The binder covers a broad, mostly helical surface on a Trichoplax protein, the IMS import disulfide relay-system CHCH-CHCH-like Cx9C domain-containing protein. Aromatic and aliphatic side chains dot this surface, with polar and charged ones between them. Every structure and every rise or fall in binding described here comes from calculation, and none has been checked by experiment.

Target sequence: MADDETAVPLEEAINFAAQGCMSEVEAYADCVSKNRRTWYKECKEHKFNLNKCTAESPIIVTIKRECSAGYNLCLRDNPTNPYACNKELRAFAKCAKDILEKATAEGQ

Starting binder, an 83-residue minibinder: DLRERVRRALDYAQLRQLATDLSPEQLAAAFVAFLRQEIGPLSESLARKIAERFENFSPPPARTAGALEAIIEDFAELIEEDQ

A model of the two together, with the target as the first chain:
């Protein structure tokens, strides 16, 4: 259930992380646009580079470190039904939103 | 509509990716599971094709939304062709 409360922090986190990875973003997007039927084969290296840059982004590292424990624990307890953890997902999203708001206010 | 449902499944998988350190295979399995919840049963053959494509997906930011739309369309066409 990806509603506005969860989708908005996801989009904001991706956009924030992309600021430090713009070359990788542009390379991946260009590759996908040029290879619309075969992107998943042709753009593997670009996807790897973008994921690596994004995963190393301080905002993503911080969100994972500070916000993920409750949701991770719930997912381990409910391996066959990911929707069982909606409360924990909303708590994760709220935590991530607070971190993003602080980062934005500080000029990041 | 199918494109909206594909997008929601992508959103769920990306949230899980953001929250966890799952392997690419585990994330692709989660995407297939979310997609099954959105659109119903998927054959094993279709599920494997979807997982393979998802393993090479990275969410593009809003400024490159055209790439996201192309990816969503590719998933939707793959599903429509199988059905």

The binder's helices 1 and 2 meet the target around L10, Y71 and Y83. Helices 3 and 4 and the loop joining them lie against target Y28, W39 and Y40. All substitutions are in the binder, and each mutant is built on the running best and compared with it.

The first mutant combines Q17Y, T20E, P59M and R63I. Q17 grazes the target, the backbone of T20 hydrogen-bonds to target K64, and loop residues P59 and R63 rest on target I14 and M22. Predicted binding is essentially unchanged. The binder shifts: E20 reaches target Y71 and L75, the backbone of M59 bonds to target N51, and I63 loses contact. Gains and losses may cancel, and the start remains the running best.

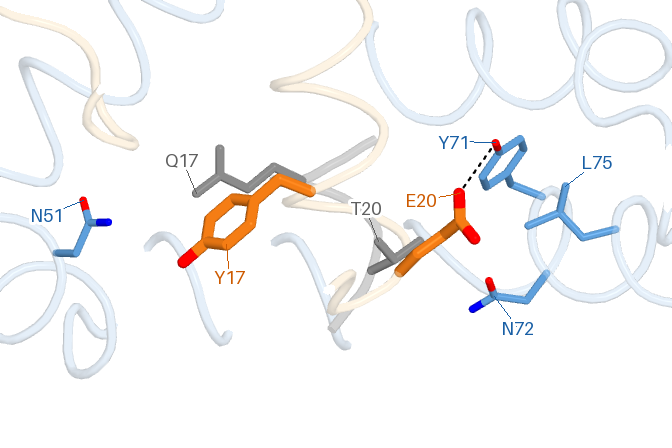
T20E and Q17Y near target N51, Y71, N72 and L75, with old side chains gray, new ones orange and target residues blue. These views use one predicted model apiece and draw its polar contacts as dashes; only those that persist from model to model count as bonds in the text.

Y12H and R53V come next. Y12, in helix 1, touches target M1, A2, Y83 and L89, while R53, in helix 3, lies on target W39 and Y40 and hydrogen-bonds to the latter. The mutant ranks about the same and is not kept. H12 makes only glancing contact, but V53 still meets both rings, and binder K49 now bonds to target Y40, perhaps compensating.

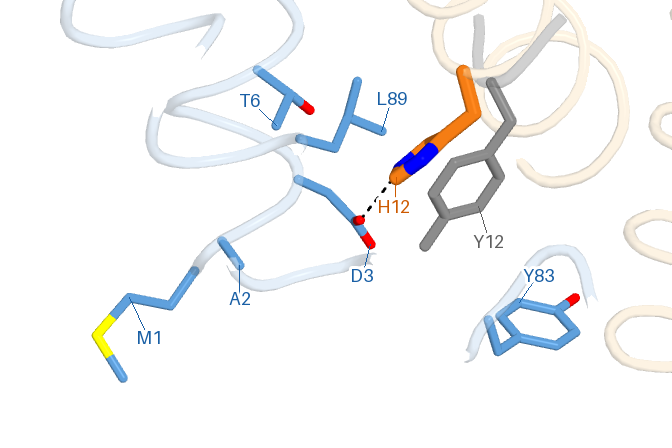
Y12H beside target M1, A2, D3, T6, Y83 and L89.

Q26R, Q37R and S58A alter a residue with no steady contact, a helix 2 residue on target Y83, and a loop serine that sits against target Y28 and L50 and hydrogen-bonds to N51. Predicted affinity increases, and all three are carried forward. Binder R37 adds a hydrogen bond to target N81, while R26 stays off the interface. A58 gives up the N51 bond but keeps its packing and its backbone bond to Y28. A methyl group may suit these greasy neighbors, though no substitution can be credited alone.

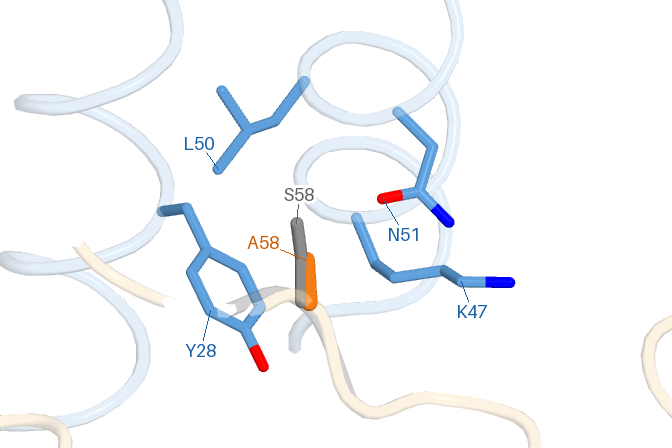
S58A among target Y28, K47, L50 and N51.

E52D and R53L change adjacent helix 3 residues that both lean on target Y40. Computed binding goes down sharply. The shorter D52 hardly reaches the ring, and L53 keeps its packing but cannot hydrogen-bond. Since V53 also lacked that bond and was tolerated, leucine's shape or the shortening at 52 is a likelier cause.

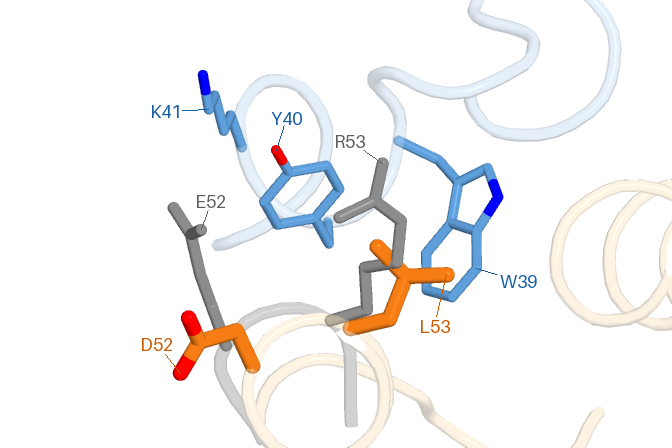
R53L and E52D near target W39, Y40 and K41.

In R37G, E55Q and P61E, the old residues touch target N81 and Y83, K47, and N15, A18 and V25, respectively. The calculation shows no real preference, so the running best stands. G37 loses its contacts, suggesting that the arginine is dispensable here. Q55 keeps a backbone bond to K47, which needs no particular side chain, and E61 occupies the proline's site.

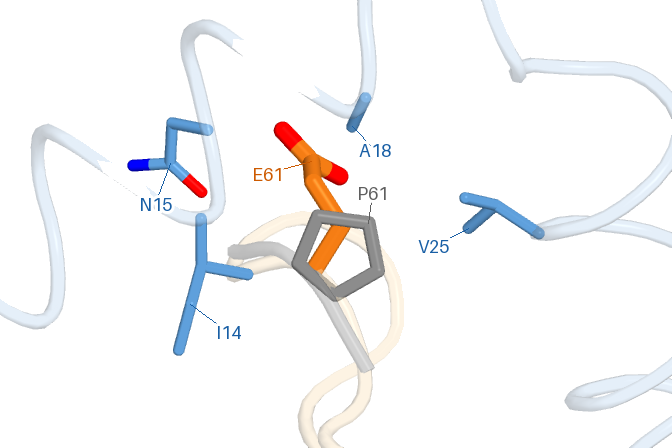
P61E against target I14, N15, A18 and V25.

F34L and P60I replace a helix 2 ring lying on target P82 and Y83 and a loop proline that just brushes target I14. Predicted binding holds steady, and neither is kept. L34 covers the same pair, and I60 reaches target Y28. That gain may be offset by nearby losses, including the bond from binder A62 to target N15.

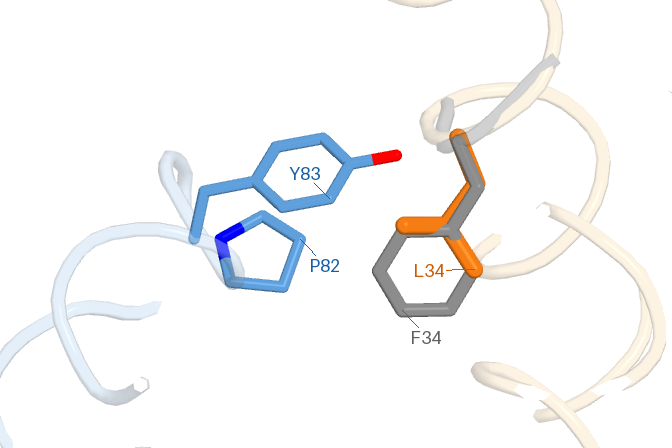
F34L beside target P82 and Y83.

A33E and P60L pair an alanine lacking steady contact with that same proline. This mutant ranks better and becomes the running best. E33 stays clear of the target, whereas L60 settles on target Y28 and binder P61 gains target I14. Leucine against an aromatic ring is the plausible source, although it is not tested alone.

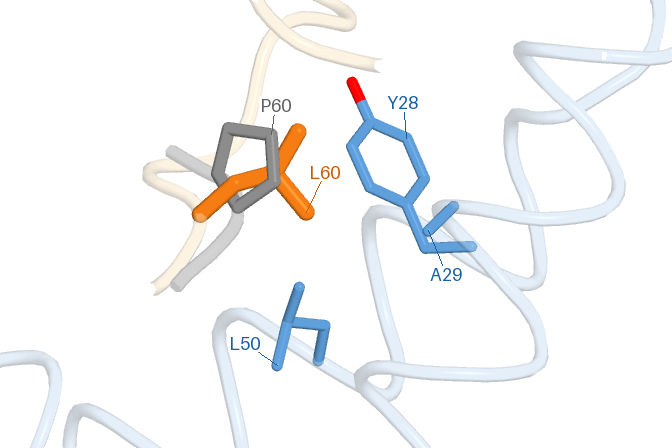
P60L near target Y28, A29 and L50.

F34M, A58V and L60S change the residues on target P82, on Y28 and L50, and on Y28. Predicted affinity decreases greatly. M34 still packs, and V58 extends to target K47, but S60 leaves Y28. Losing the leucine probably hurts, and a branched valine may also strain the loop.

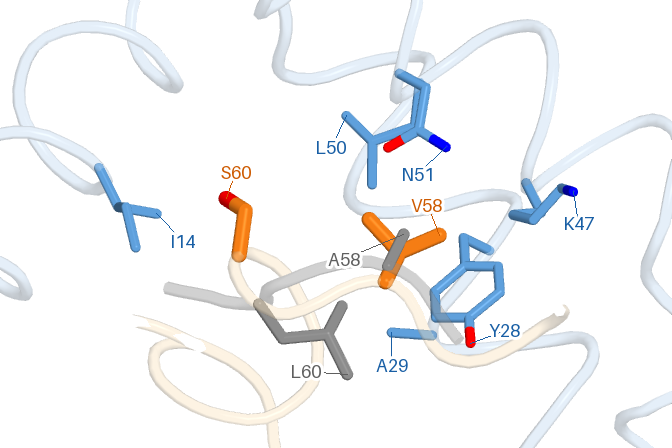
A58V and L60S with target I14, Y28, A29, K47, L50 and N51.

The next mutant carries R8E, R16A, A58G and R63Y. R8 skims target Y83, R16 lies on target L75, A58 meets Y28 and L50, and R63 touches target M22 and forms a salt bridge with target E26. The calculation strongly disfavors it. E8 and A16 make little or no contact, G58 retains only its backbone bond, and Y63 moves to target V25. Lost packing at 16 and 58 could contribute, as could the broken salt bridge.

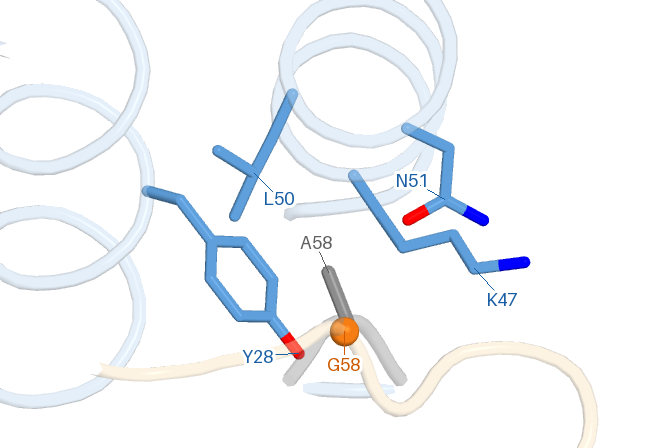
A58G near target Y28, K47, L50 and N51.

E38N and R53V target two hydrogen bonds, from helix 2 to target Y83 and from helix 3 to target Y40. Predicted binding is reduced. N38 loses contact, while V53 again packs on W39 and Y40. The earlier tolerance of valine points toward position 38, though the binder background has since changed.

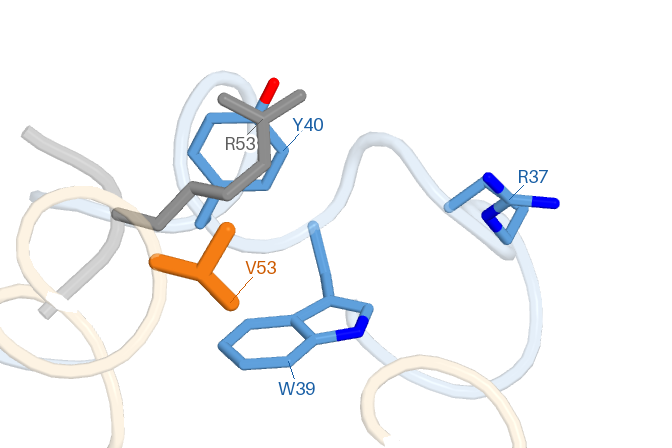
R53V beside target R37, W39 and Y40.

R8N and P59I replace the arginine skimming target Y83 and the proline on target I14. The mutant ranks worse. N8 only grazes target M1, I59 still touches I14, and binder R63 loses its salt bridge. The contacts at the substituted positions do not explain the drop.

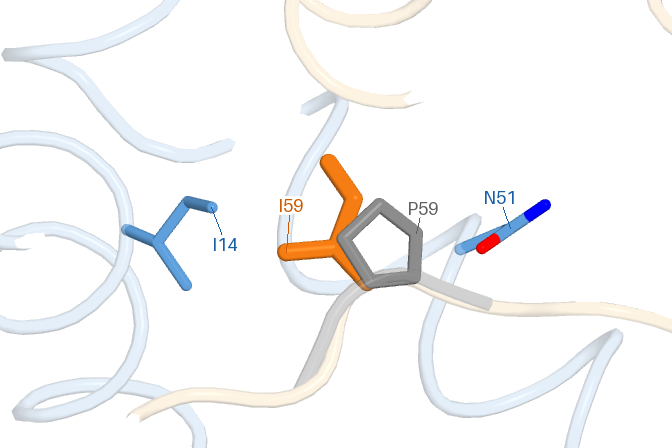
P59I near target I14 and N51.

Y12H, Q17F, A62S and T64A arrive together. Y12 rests on target Y83 and L89, Q17 is barely engaged, the backbone of A62 bonds to target N15, and T64 touches target A29. Computed binding goes up, and all four are kept. H12 moves to target M1 and A2, F17 packs on target T54, and A64 largely withdraws. S62 adds hydrogen bonds to target E11 and N15. Its hydroxyl suits that polar pair and, along with the new ring at 17, may account for the gain.

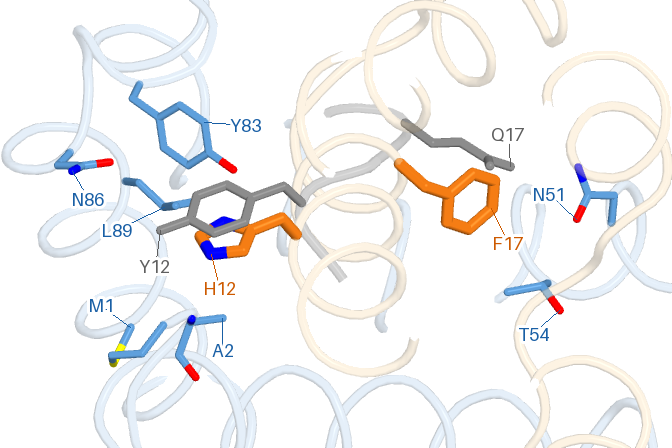
Y12H and Q17F with target M1, A2, N51, T54, Y83, N86 and L89.

A19T, T20Q, R37F and A67F follow. A19 nestles against target Y71 and F92, T20 bonds through its backbone to target K64, binder R37 meets target N81 and Y83, and A67, in helix 4, lies on target A29 and V32. Predicted affinity decreases steeply. All four replacements touch the target, but the bonds to K64 and N81 disappear, and binder L18 leaves target F92. Added bulk at the two alanine sites may push the surfaces apart.

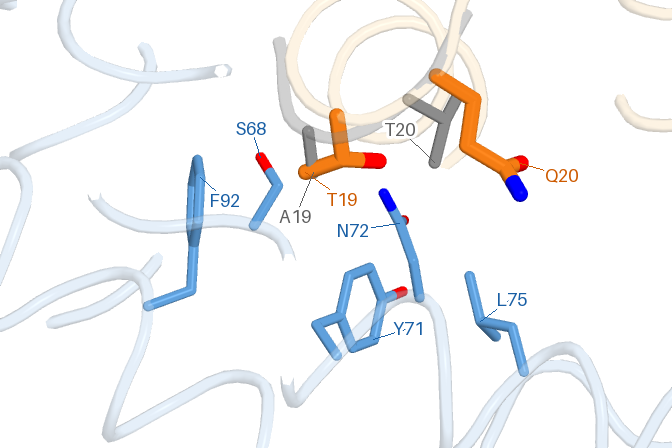
A19T and T20Q near target S68, Y71, N72, L75 and F92.

R16M and E55R change a helix 1 arginine on target L75 and a glutamate whose backbone bonds to target K47. Predicted binding is improved, making this the running best. R55 keeps the backbone bond, while M16 spans target Y71 and L75. An uncharged, flexible chain plausibly suits this hydrophobic patch, though the added positive charge at 55 could matter too.

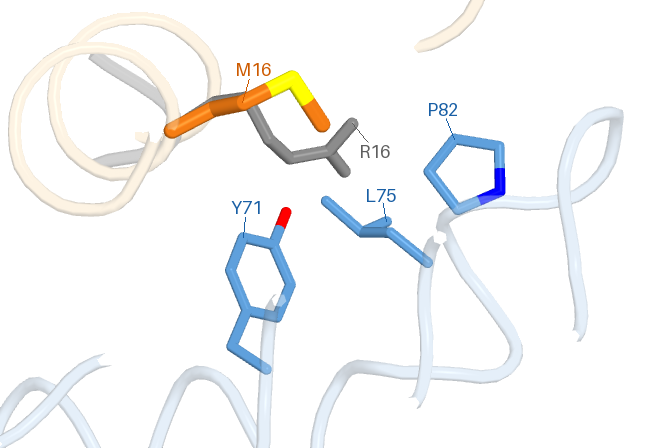
R16M beside target Y71, L75 and P82.

E33F and E81D alter a helix 2 residue off the interface and a helix 4 glutamate in a salt bridge with target R37. Computed binding hardly moves, and the mutant is set aside. F33 covers target N81, P82 and Y83, but the shorter D81 loses the bridge, so the effects may balance.

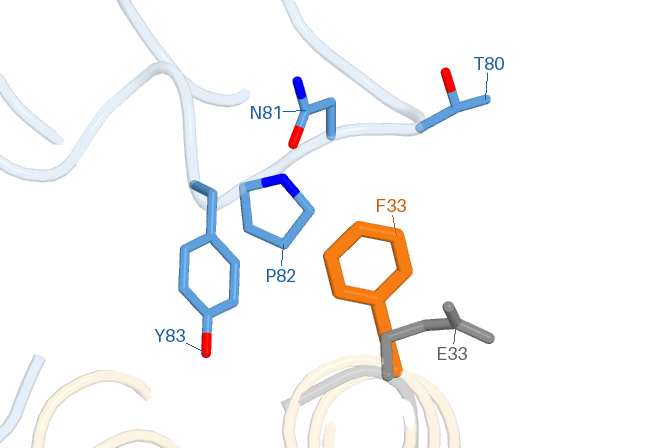
E33F near target T80, N81, P82 and Y83.

H12K, R37Q, A58S and L60P replace two residues now on target Y83 and the loop pair on target Y28. The mutant ranks far worse. K12 forms a salt bridge with target D3, Q37 stays on Y83, and S58 regains its bond to target N51, but P60 leaves Y28. As with S60, uncovering that ring is a likely cost that new polar contacts do not repay.

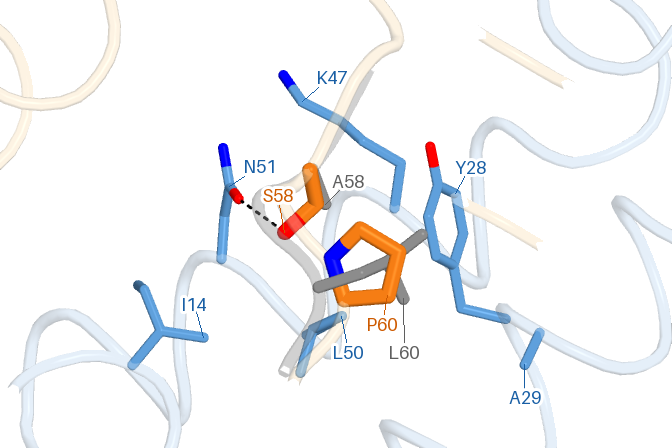
A58S and L60P with target I14, Y28, A29, K47, L50 and N51.

The overall best is the mutant that introduced R16M and E55R. It also carries Y12H, Q17F, Q26R, A33E, Q37R, S58A, P60L, A62S and T64A, and it ranks far better than the start, with a confidently predicted interface.

Final binder: DLRERVRRALDHAQLMFLATDLSPERLAAAFVEFLRREIGPLSESLARKIAERFRNFAPLPSRAAGALEAIIEDFAELIEEDQ

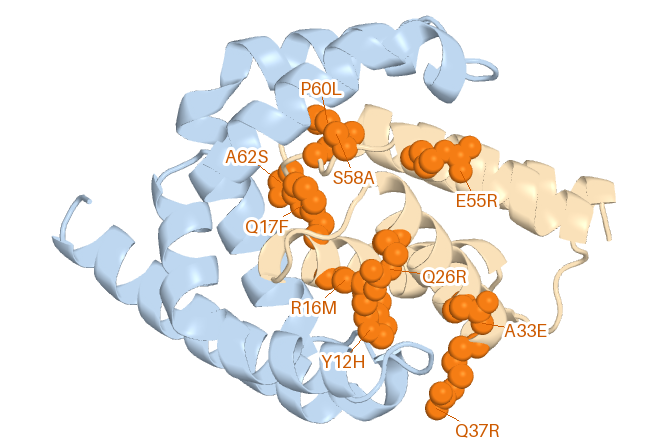
The final complex, with the target pale blue, the binder pale orange and side chains that differ from the start as orange spheres.

The predictions favor a binder that covers the target's hydrophobic patches with closely fitting side chains, although every preference here is inferred from combined substitutions. In helix 1, that means L15 and L18 on target L10, methionine at 16 on target Y71 and L75, and a small residue at 19. Position 34 suits phenylalanine or leucine against target P82 and Y83. In the loop, the favored set is alanine at 58 and leucine at 60 on target Y28, with serine at 62 bonding to target E11 and N15. Binder E52, R53, N56 and I71 cover target W39 and Y40, while acidic residues at 21, 77 and 81 pair with target K64 and R37.

The calculations argue against combinations that put glycine or valine at 58, return 60 to proline or make it serine, enlarge 19 and 67, shorten the glutamate at 38, or pair aspartate at 52 with leucine at 53.